A nanobody against a RovC-like domain from Mesorhizobium

An aspartate stood out on one helical face of the target, a negative charge set among an arginine, a lysine and hydrophobic side chains. That target was the T6SS transcription factor RovC-like DNA binding domain-containing protein from Mesorhizobium, or possibly one domain of it. Every structure and binding outcome here came from computation, and nothing was measured.

Target sequence: MKYTDVEPGPQDEVPWSERLTAYDKEHFKTYLRFLDASAADASSEEMAQVILGIDPAEEPVRARKAARSHLDRANWMMMTGYSRK

Starting nanobody: EVQLLESGGGEVQPGGSLRLSCAASGFTVSSYLMSWYRQAPGKQREWVSTILRNGFTGYAESVKGRFTISRDNAKNTLYLQMSSLRAEDTAVYYCAKEDYLSPSSREPEISWGQGTLVTVKP

Predicted complex (target, then binder):
Amino acid sequence: MKYTDVEPGPQDEVPWSERLTAYDKEHFKTYLRFLDASAADASSEEMAQVILGIDPAEEPVRARKAARSHLDRANWMMMTGYSRK
Amino acid sequence: EVQLLESGGGEVQPGGSLRLSCAASGFTVSSYLMSWYRQAPGKQREWVSTILRNGFTGYAESVKGRFTISRDNAKNTLYLQMSSLRAEDTAVYYCAKEDYLSPSSREPEISWGQGTLVTVKP
């Protein structure tokens, strides 16, 4: 069974703020995917390919940067932003 | 071999509560990212809630504060506790097993249950 994308396509670079952004609200599921993959020791390249659709063989720098950006924001949300409620 | 069997749907008045269950077989629920989705008539299926392998939970904005996802590892079952239900929560609710770590697959694999209908009527 294949996953259907039911949310707007993600960007390479996550908008950064000390508060939740519109991008965060629209792509919260994307962040959860990054947290899940990271907990299972997936590489940045694997995460970028599976979650963002970036081919790390063709675009290795883009893949690593995009995955890092999303993972950093996802960790911030888990440790700070989401828990501020 | 993977099976997801939802139950607990039904009719409820606004402000009411329901608990949905998803009995899983063929895999261990705590080993995967598990989610609830819903689909209202004539609309696209939308994400509702997710529980990560490590137990962290996340919710769509429209249900945050009203719904609680949980799991019982001894029963291999995923739950969705719904409270303060509104007419716009009327939908078929689907349990989903999501696998983003298959190194032999370029796409995530998602297994779906058959769904359970929740109807909120005034």
């Amino acid at each position: 069974m294949k996953y259907t994308d039911v949310e707007p396509g993600p960007q390479d670079e996550v908008p950064w703020s000390e508060r939740l952004t519109a991008y965060d609200k629209e792509h919260f599921k994307t962040y959860l995917r990054f947290l899940d993959a990271s907990a299972a020791d997936a590489s940045s390249e694997e995460m970028a390919q599976v979650i963002l659709g970036i081919d790390p063989a063709e675009e290795p720098v883009r893949a690593r940067k995009a995955a890092r950006s999303h993972l950093d924001r996802a960790n911030w949300m888990m440790m700070t932003g989401y828990s501020r409620k | 071999e993977v099976q997801l069997l939802e139950s607990g749907g039904g009719e409820v008045q606004p402000g009411g509560s329901l608990r949905l269950s998803c009995a899983a077989s063929g895999f261990t629920v705590s080993s995967y990212l598990m989610s609830w989705y819903r689909q209202a008539p004539g609309k696209q299926r939308e994400w509702v809630s997710t529980i990560l392998r490590n137990g962290f939970t996340g919710y769509a904005e429209s249900v945050k504060g009203r719904f609680t996802i949980s799991r019982d590892n001894a029963k291999n079952t995923l739950y969705l506790q719904m409270s303060s239900l509104r007419a716009e929560d009327t939908a078929v609710y689907y349990c989903a097993k999501e696998d983003y770590l298959s190194p032999s697959s370029r796409e995530p694999e998602i297994s779906w249950g058959q769904g359970t209908l929740v109807t909120v009527k005034p």

Numbering ran sequentially along each chain, without an antibody scheme. Each step mutated the running best, initially the starting nanobody, in or near its binding loops, CDR1 to CDR3.

Step 1 was Ser35Thr+Leu101Phe. Ser35 in CDR1 grazed target Lys29, and Leu101 in CDR3 lay against target Ala37 and Ala42. The model reported essentially unaltered binding, so neither mutation was kept. Thr35 had no stable partner, while the larger Phe101 also reached target Val50. More contact did not automatically make a better design.

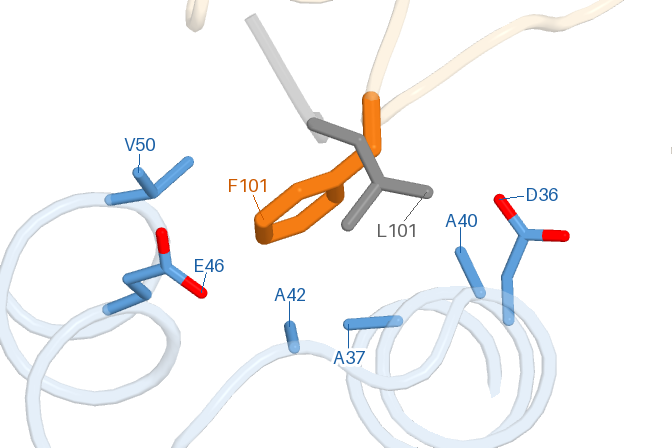
Leu101Phe near target Ala37, Ala42 and Val50, with the old side chain gray, the new one orange and target residues blue. Dashes in these pictures mark polar contacts in a single prediction; the text goes by what most predictions agree on, which may be fewer bonds.

Step 2, Phe56Ile+Tyr59Phe, altered CDR2. Phe56 rested on target Leu32, Met78 and Tyr82, and Tyr59 brushed target Phe28 and Tyr82. With this pair, predicted affinity stayed about where it was, and the running best stood. Phe59 kept the same light contacts, but Ile56 only skimmed target Met78. The contacts did not explain why losing that packing cost so little.

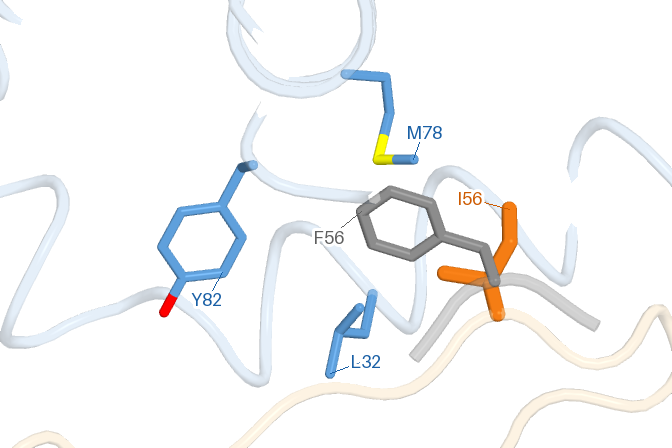
Phe56Ile beside target Leu32, Met78 and Tyr82.

Step 3, Pro108Ile, replaced a CDR3 proline that leaned on target Val50. Swapped into the running best, it boosted predicted binding and was carried forward. Ile108 held on to target Val50 and added target Arg33. Arginine has a hydrocarbon stem beneath its charged tip, and the branched, nonpolar isoleucine probably fitted against both that stem and the valine.

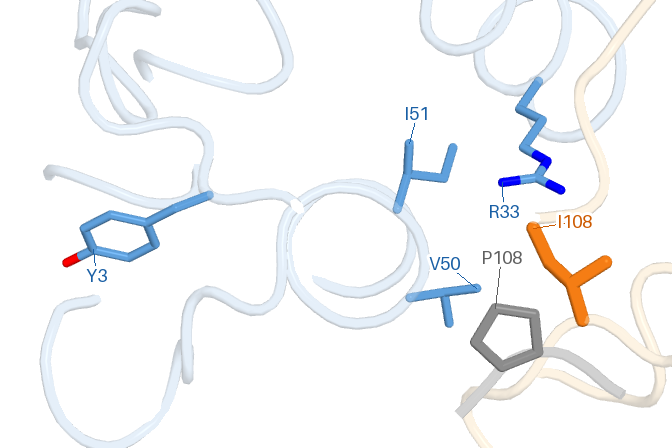
Pro108Ile among target Tyr3, Arg33, Val50 and Ile51.

Step 4 was Arg106Tyr+Ile108Arg, both in CDR3. Arg106 lightly touched target Gln49 and Val50, while Ile108 sat on target Arg33 and Val50. Following these mutations, the complex showed impaired binding in the model, and both were dropped. Tyr106 settled against target Gln49, but Arg108 lost target Val50 and brought its positive charge close to target Arg33. Repulsion was a plausible cause, although the tyrosine's effect could not be separated.

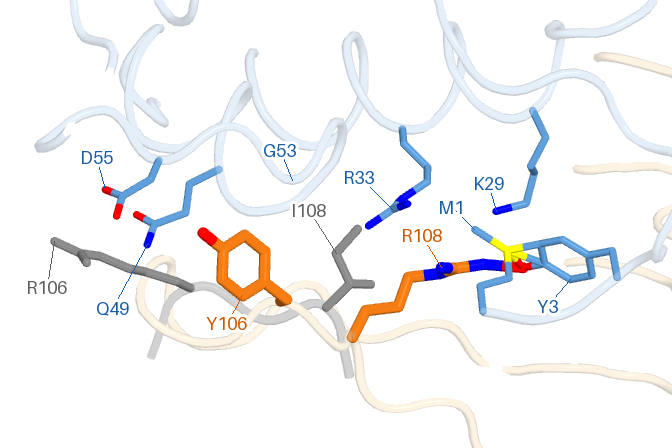
Arg106Tyr+Ile108Arg with target Tyr3, Lys29, Arg33 and Gln49.

Step 5, Arg53Val+Glu98Gln, changed two charged residues. Arg53 in CDR2 formed a salt bridge with target Asp36, and Glu98 in CDR3 paired with target Lys29 and Arg33. The model returned greatly impaired binding, and the pair was discarded. The variant could not be placed reliably, so its contacts were unknown. Neutral side chains cannot form salt bridges, which suggested that at least one of these charge pairings mattered.

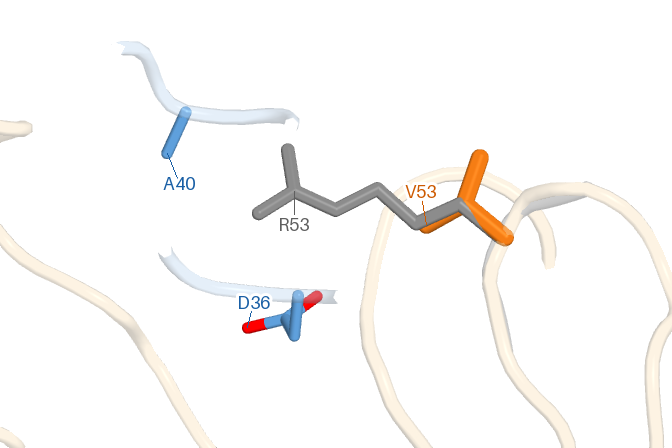
Arg53Val, laid onto the earlier design's pose, near target Asp36 and Ala40.

Step 6 was Phe56Asn alone, at the CDR2 ring that covered target Leu32, Met78 and Tyr82. With this mutation, computed affinity fell, so phenylalanine stayed. Asn56 retained only target Met78. Since isoleucine had been tolerated in step 2 despite little contact, the likelier problem was a polar amide on a hydrophobic patch, more than the loss of the ring itself.

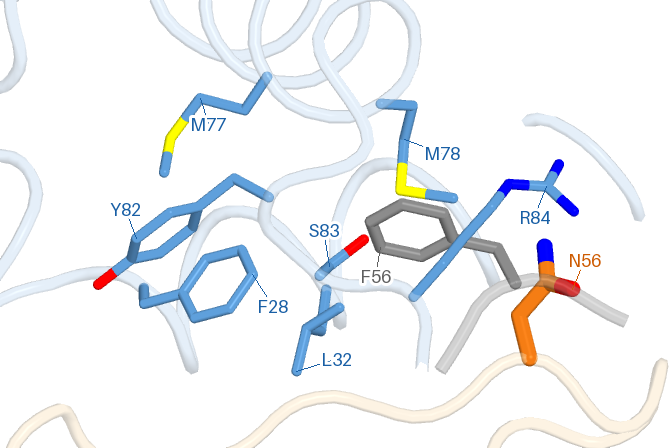
Phe56Asn facing target Phe28, Leu32, Met78 and Tyr82.

Step 7 was Arg53Tyr+Thr57Leu in CDR2, where Arg53 paired with target Asp36 and Thr57 had no consistent partner. Introduced into the running best, the mutations severely impaired predicted binding and were rejected. No trustworthy arrangement of the complex emerged. As in step 5, the positive charge at binder position 53 had gone, a possible cause that was again entangled with a second mutation.

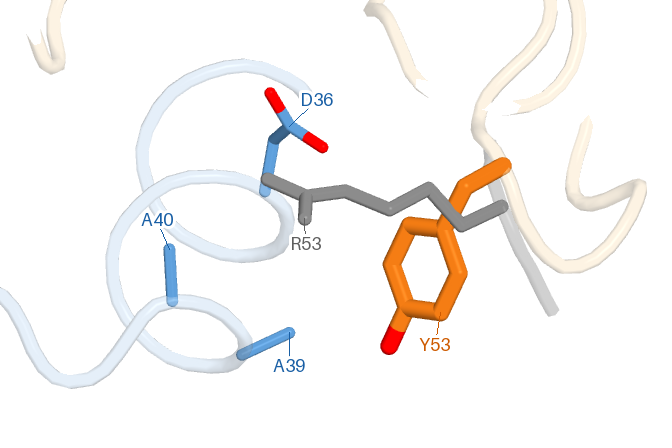
Arg53Tyr near target Asp36, Ala39 and Ala40.

Step 8 was Leu33Lys+Thr50Gln. Leu33 in CDR1 lay against target Asp36, and Thr50 in CDR2 against target Leu32. Afterward the complex showed far weaker modelled binding, and the running best was retained. The model found no convincing placement for this variant. A lysine near an aspartate might look attractive, but either longer, polar side chain may have crowded a closely fitted region.

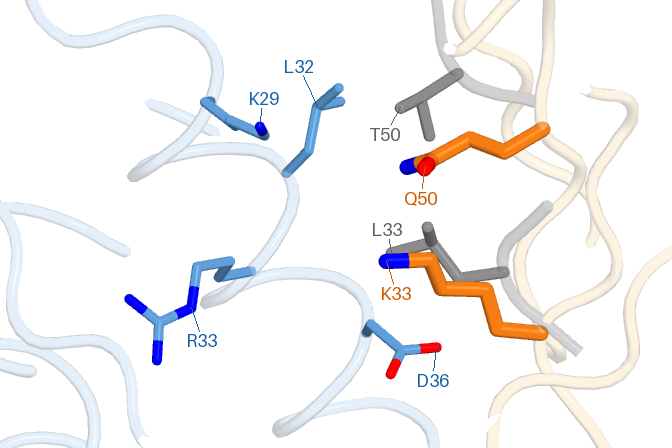
Leu33Lys+Thr50Gln with target Lys29, Leu32, Arg33 and Asp36.

Step 9 was Arg53Lys+Tyr100Thr. Arg53 had its salt bridge to target Asp36, and Tyr100 in CDR3 rested on target Ala37 and Val50. The model indicated improved binding, and both mutations joined Pro108Ile in the running best. Lys53 preserved the salt bridge. Thr100 nestled against target Arg33, Ala37 and Ile51 and formed a hydrogen bond with target Asp36. A small residue offering both a methyl and a hydroxyl plausibly suited this mixed surface, though neither mutation was tested alone.

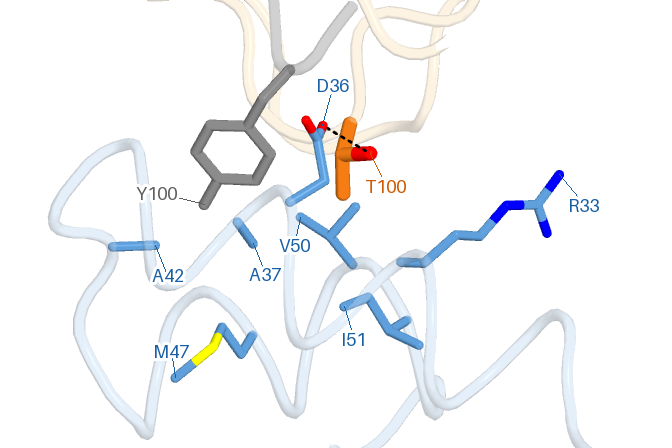
Tyr100Thr among target Arg33, Asp36, Ala37, Val50 and Ile51.

Step 10 was Leu33Pro+Phe56Ser. By then Leu33 touched target Arg33 and Asp36, and Phe56 spanned target Phe28, Leu32, Met78 and Tyr82. With these mutations, predicted affinity fell steeply, and neither was kept. The modelled complex was too uncertain to read. Proline may have distorted CDR1, and the small, polar serine may have left the hydrophobic patch uncovered.

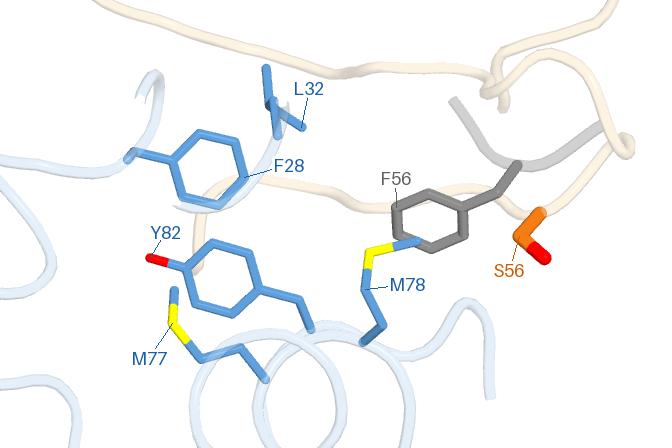
Phe56Ser beside target Phe28, Leu32, Met78 and Tyr82.

Step 11 was Thr57Phe+Thr100Arg. Thr57 just reached target Tyr82, while Thr100 held its packing and its hydrogen bond to target Asp36. Placed in the running best, the pair sharply impaired computed binding and was set aside. The nanobody shifted, with Phe57 meeting target Arg84 and Lys85 and Arg100 merely grazing target Ala40. Binder Leu52 lost target Leu35, and binder Phe56 lost target Phe28 and Leu32. A long cation may have fitted poorly beside target Arg33, or the new ring may have pulled CDR2 out of place.

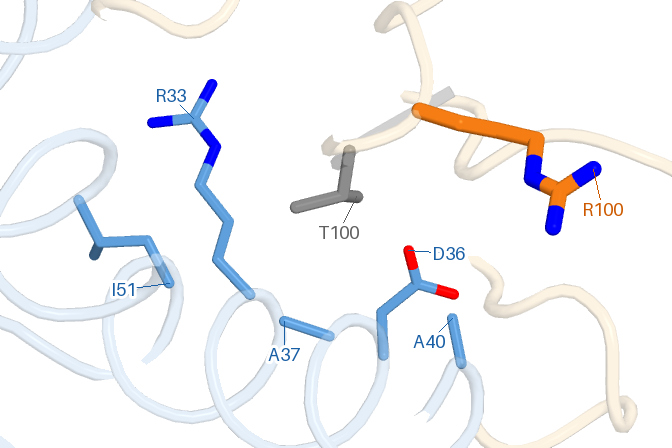
Thr100Arg with target Arg33, Asp36, Ala37, Ala40 and Ile51.

Step 12 was Leu52Asn+Ile108Met. Leu52 in CDR2 lay on target Leu32 and Leu35, and Ile108 on target Arg33 and Val50. Following the change, the complex showed weaker predicted binding, so the running best stood. In a shifted pose, Asn52 touched target Leu32 and Asp36, forming hydrogen bonds to the leucine's backbone and to the aspartate, while Met108 traded target Val50 for Tyr3. Binder Lys53 and Phe56 gained contacts, but binder Leu33 left target Asp36, and hydrogen bonds from binder Ser35 and Tyr37 to target Lys29 and Arg33 disappeared. The new polar contacts apparently did not repay those losses.

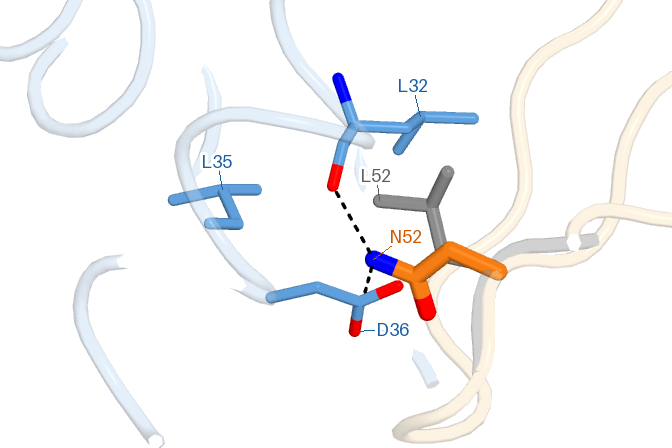
Leu52Asn near target Leu32, Leu35 and Asp36, with the old binder laid onto the new pose.

Step 13 was Gly58Ala+Ile108Leu. Gly58 in CDR2 skimmed target Phe28, Leu32 and Tyr82, and Ile108 still spanned target Arg33 and Val50. The model gave much poorer binding, and both mutations were dropped. Ala58 pressed on the residues that glycine had skimmed, and Leu108 exchanged target Arg33 for Tyr3. Some contacts formed elsewhere, but binder Ser35, Phe56 and Glu61 lost target Lys29, Phe28 and Lys25, respectively. The added methyl may have acted as a wedge, or leucine's different branching may have spoiled the fit.

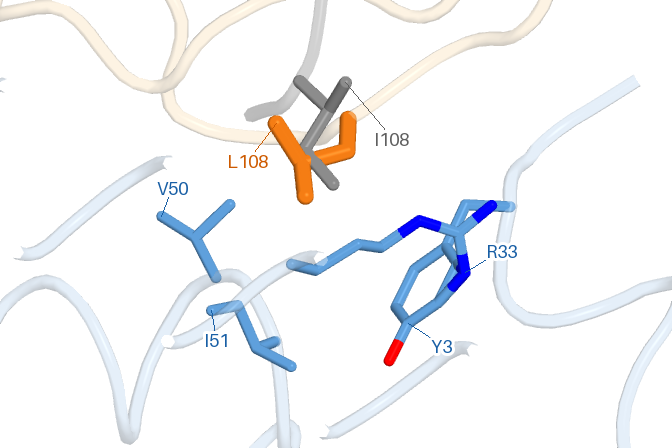
Ile108Leu among target Tyr3, Arg33, Val50 and Ile51.

Step 14 was Glu98Ser+Leu101Trp. Glu98 bridged target Lys29 and Arg33, and Leu101 sat on target Ala37 and Ala42. With this pair, expected affinity dropped a long way, and it was not adopted. No dependable pose was obtained. Because binder position 101 had tolerated phenylalanine, suspicion fell on the missing negative charge, although tryptophan could simply have been too large.

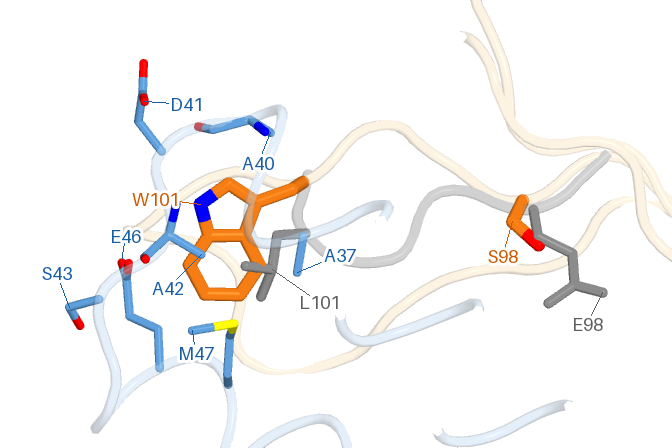
Glu98Ser+Leu101Trp, laid onto the earlier design's pose, near target Ala37, Ala42 and Glu46.

Step 15, Ser102Gly+Glu109Ile, changed two CDR3 residues with no lasting target contact. Swapped into the running best, the pair boosted predicted binding and was carried forward. Neither new residue engaged the target steadily. Instead, binder Ile110 came to rest on target Tyr3, while binder Lys53 lost its salt bridge to target Asp36. A change in loop shape was possible, but the contacts did not clearly explain the gain.

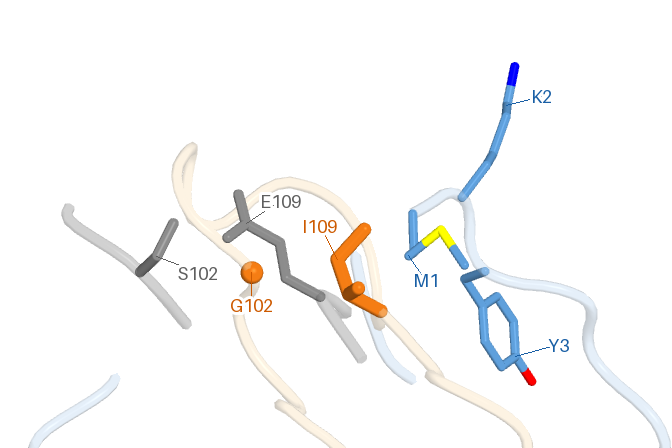
Ser102Gly+Glu109Ile with target Met1, Lys2 and Tyr3.

Step 16, Ile110Val, shortened the CDR3 side chain lying on target Tyr3. Following this mutation, the complex showed roughly unchanged binding in the model, and isoleucine was retained. Val110 had no persistent contact, which suggested that touching target Tyr3 contributed little by itself.

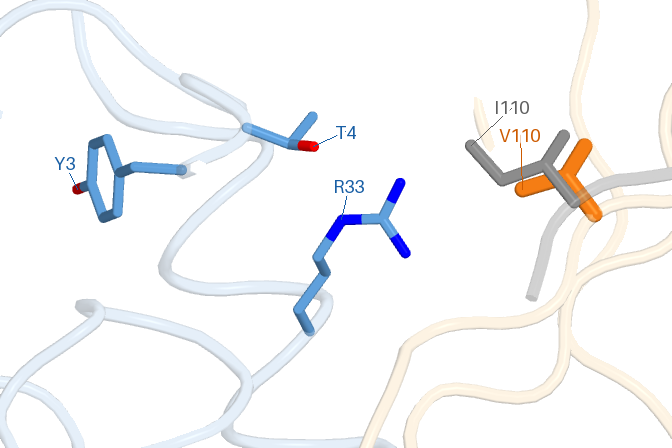
Ile110Val near target Tyr3, Thr4 and Arg33.

The best design overall carried Arg53Lys+Tyr100Thr+Ser102Gly+Pro108Ile+Glu109Ile. It was predicted to bind far better than the starting nanobody, with a confidently modelled interface.

Final nanobody: EVQLLESGGGEVQPGGSLRLSCAASGFTVSSYLMSWYRQAPGKQREWVSTILKNGFTGYAESVKGRFTISRDNAKNTLYLQMSSLRAEDTAVYYCAKEDTLGPSSREIIISWGQGTLVTVKP

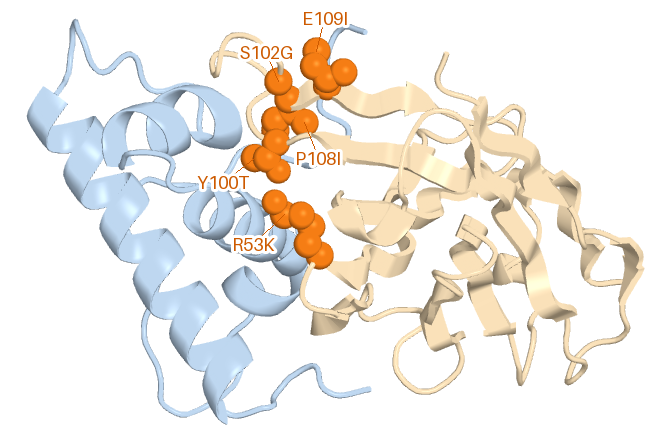
The whole final complex, with the target pale blue, the binder pale orange and side chains that differ from the start as orange spheres.

Taken together, the predictions favored hydrophobic cover for target Phe28, Leu32, Leu35 and Met78, supplied by binder framework Trp47 and by Leu52 and Phe56. Opposite target Lys29 and Arg33 they favored an acidic binder residue, Glu98, supported by hydrogen bonds from framework Tyr37. In CDR3 they favored a small hydroxyl-bearing Thr100 at target Asp36, a hydrophobic residue at 101, and Ile108 across target Arg33 and Val50, the only gain traced to a single mutation. Designs with arginine or lysine at binder position 53 fared best, although its salt bridge was absent from the final model.

The predictions disfavored a polar residue at binder position 56. Less certainly, because the mutations came in pairs, they disfavored arginine at 100 or 108, loss of charge at 53 or 98, and the replacements tried for the binder's Leu33, Thr50, Leu52 and Gly58. They gave no reward to new contacts that came at the expense of the existing fit along target Phe28 to Leu35.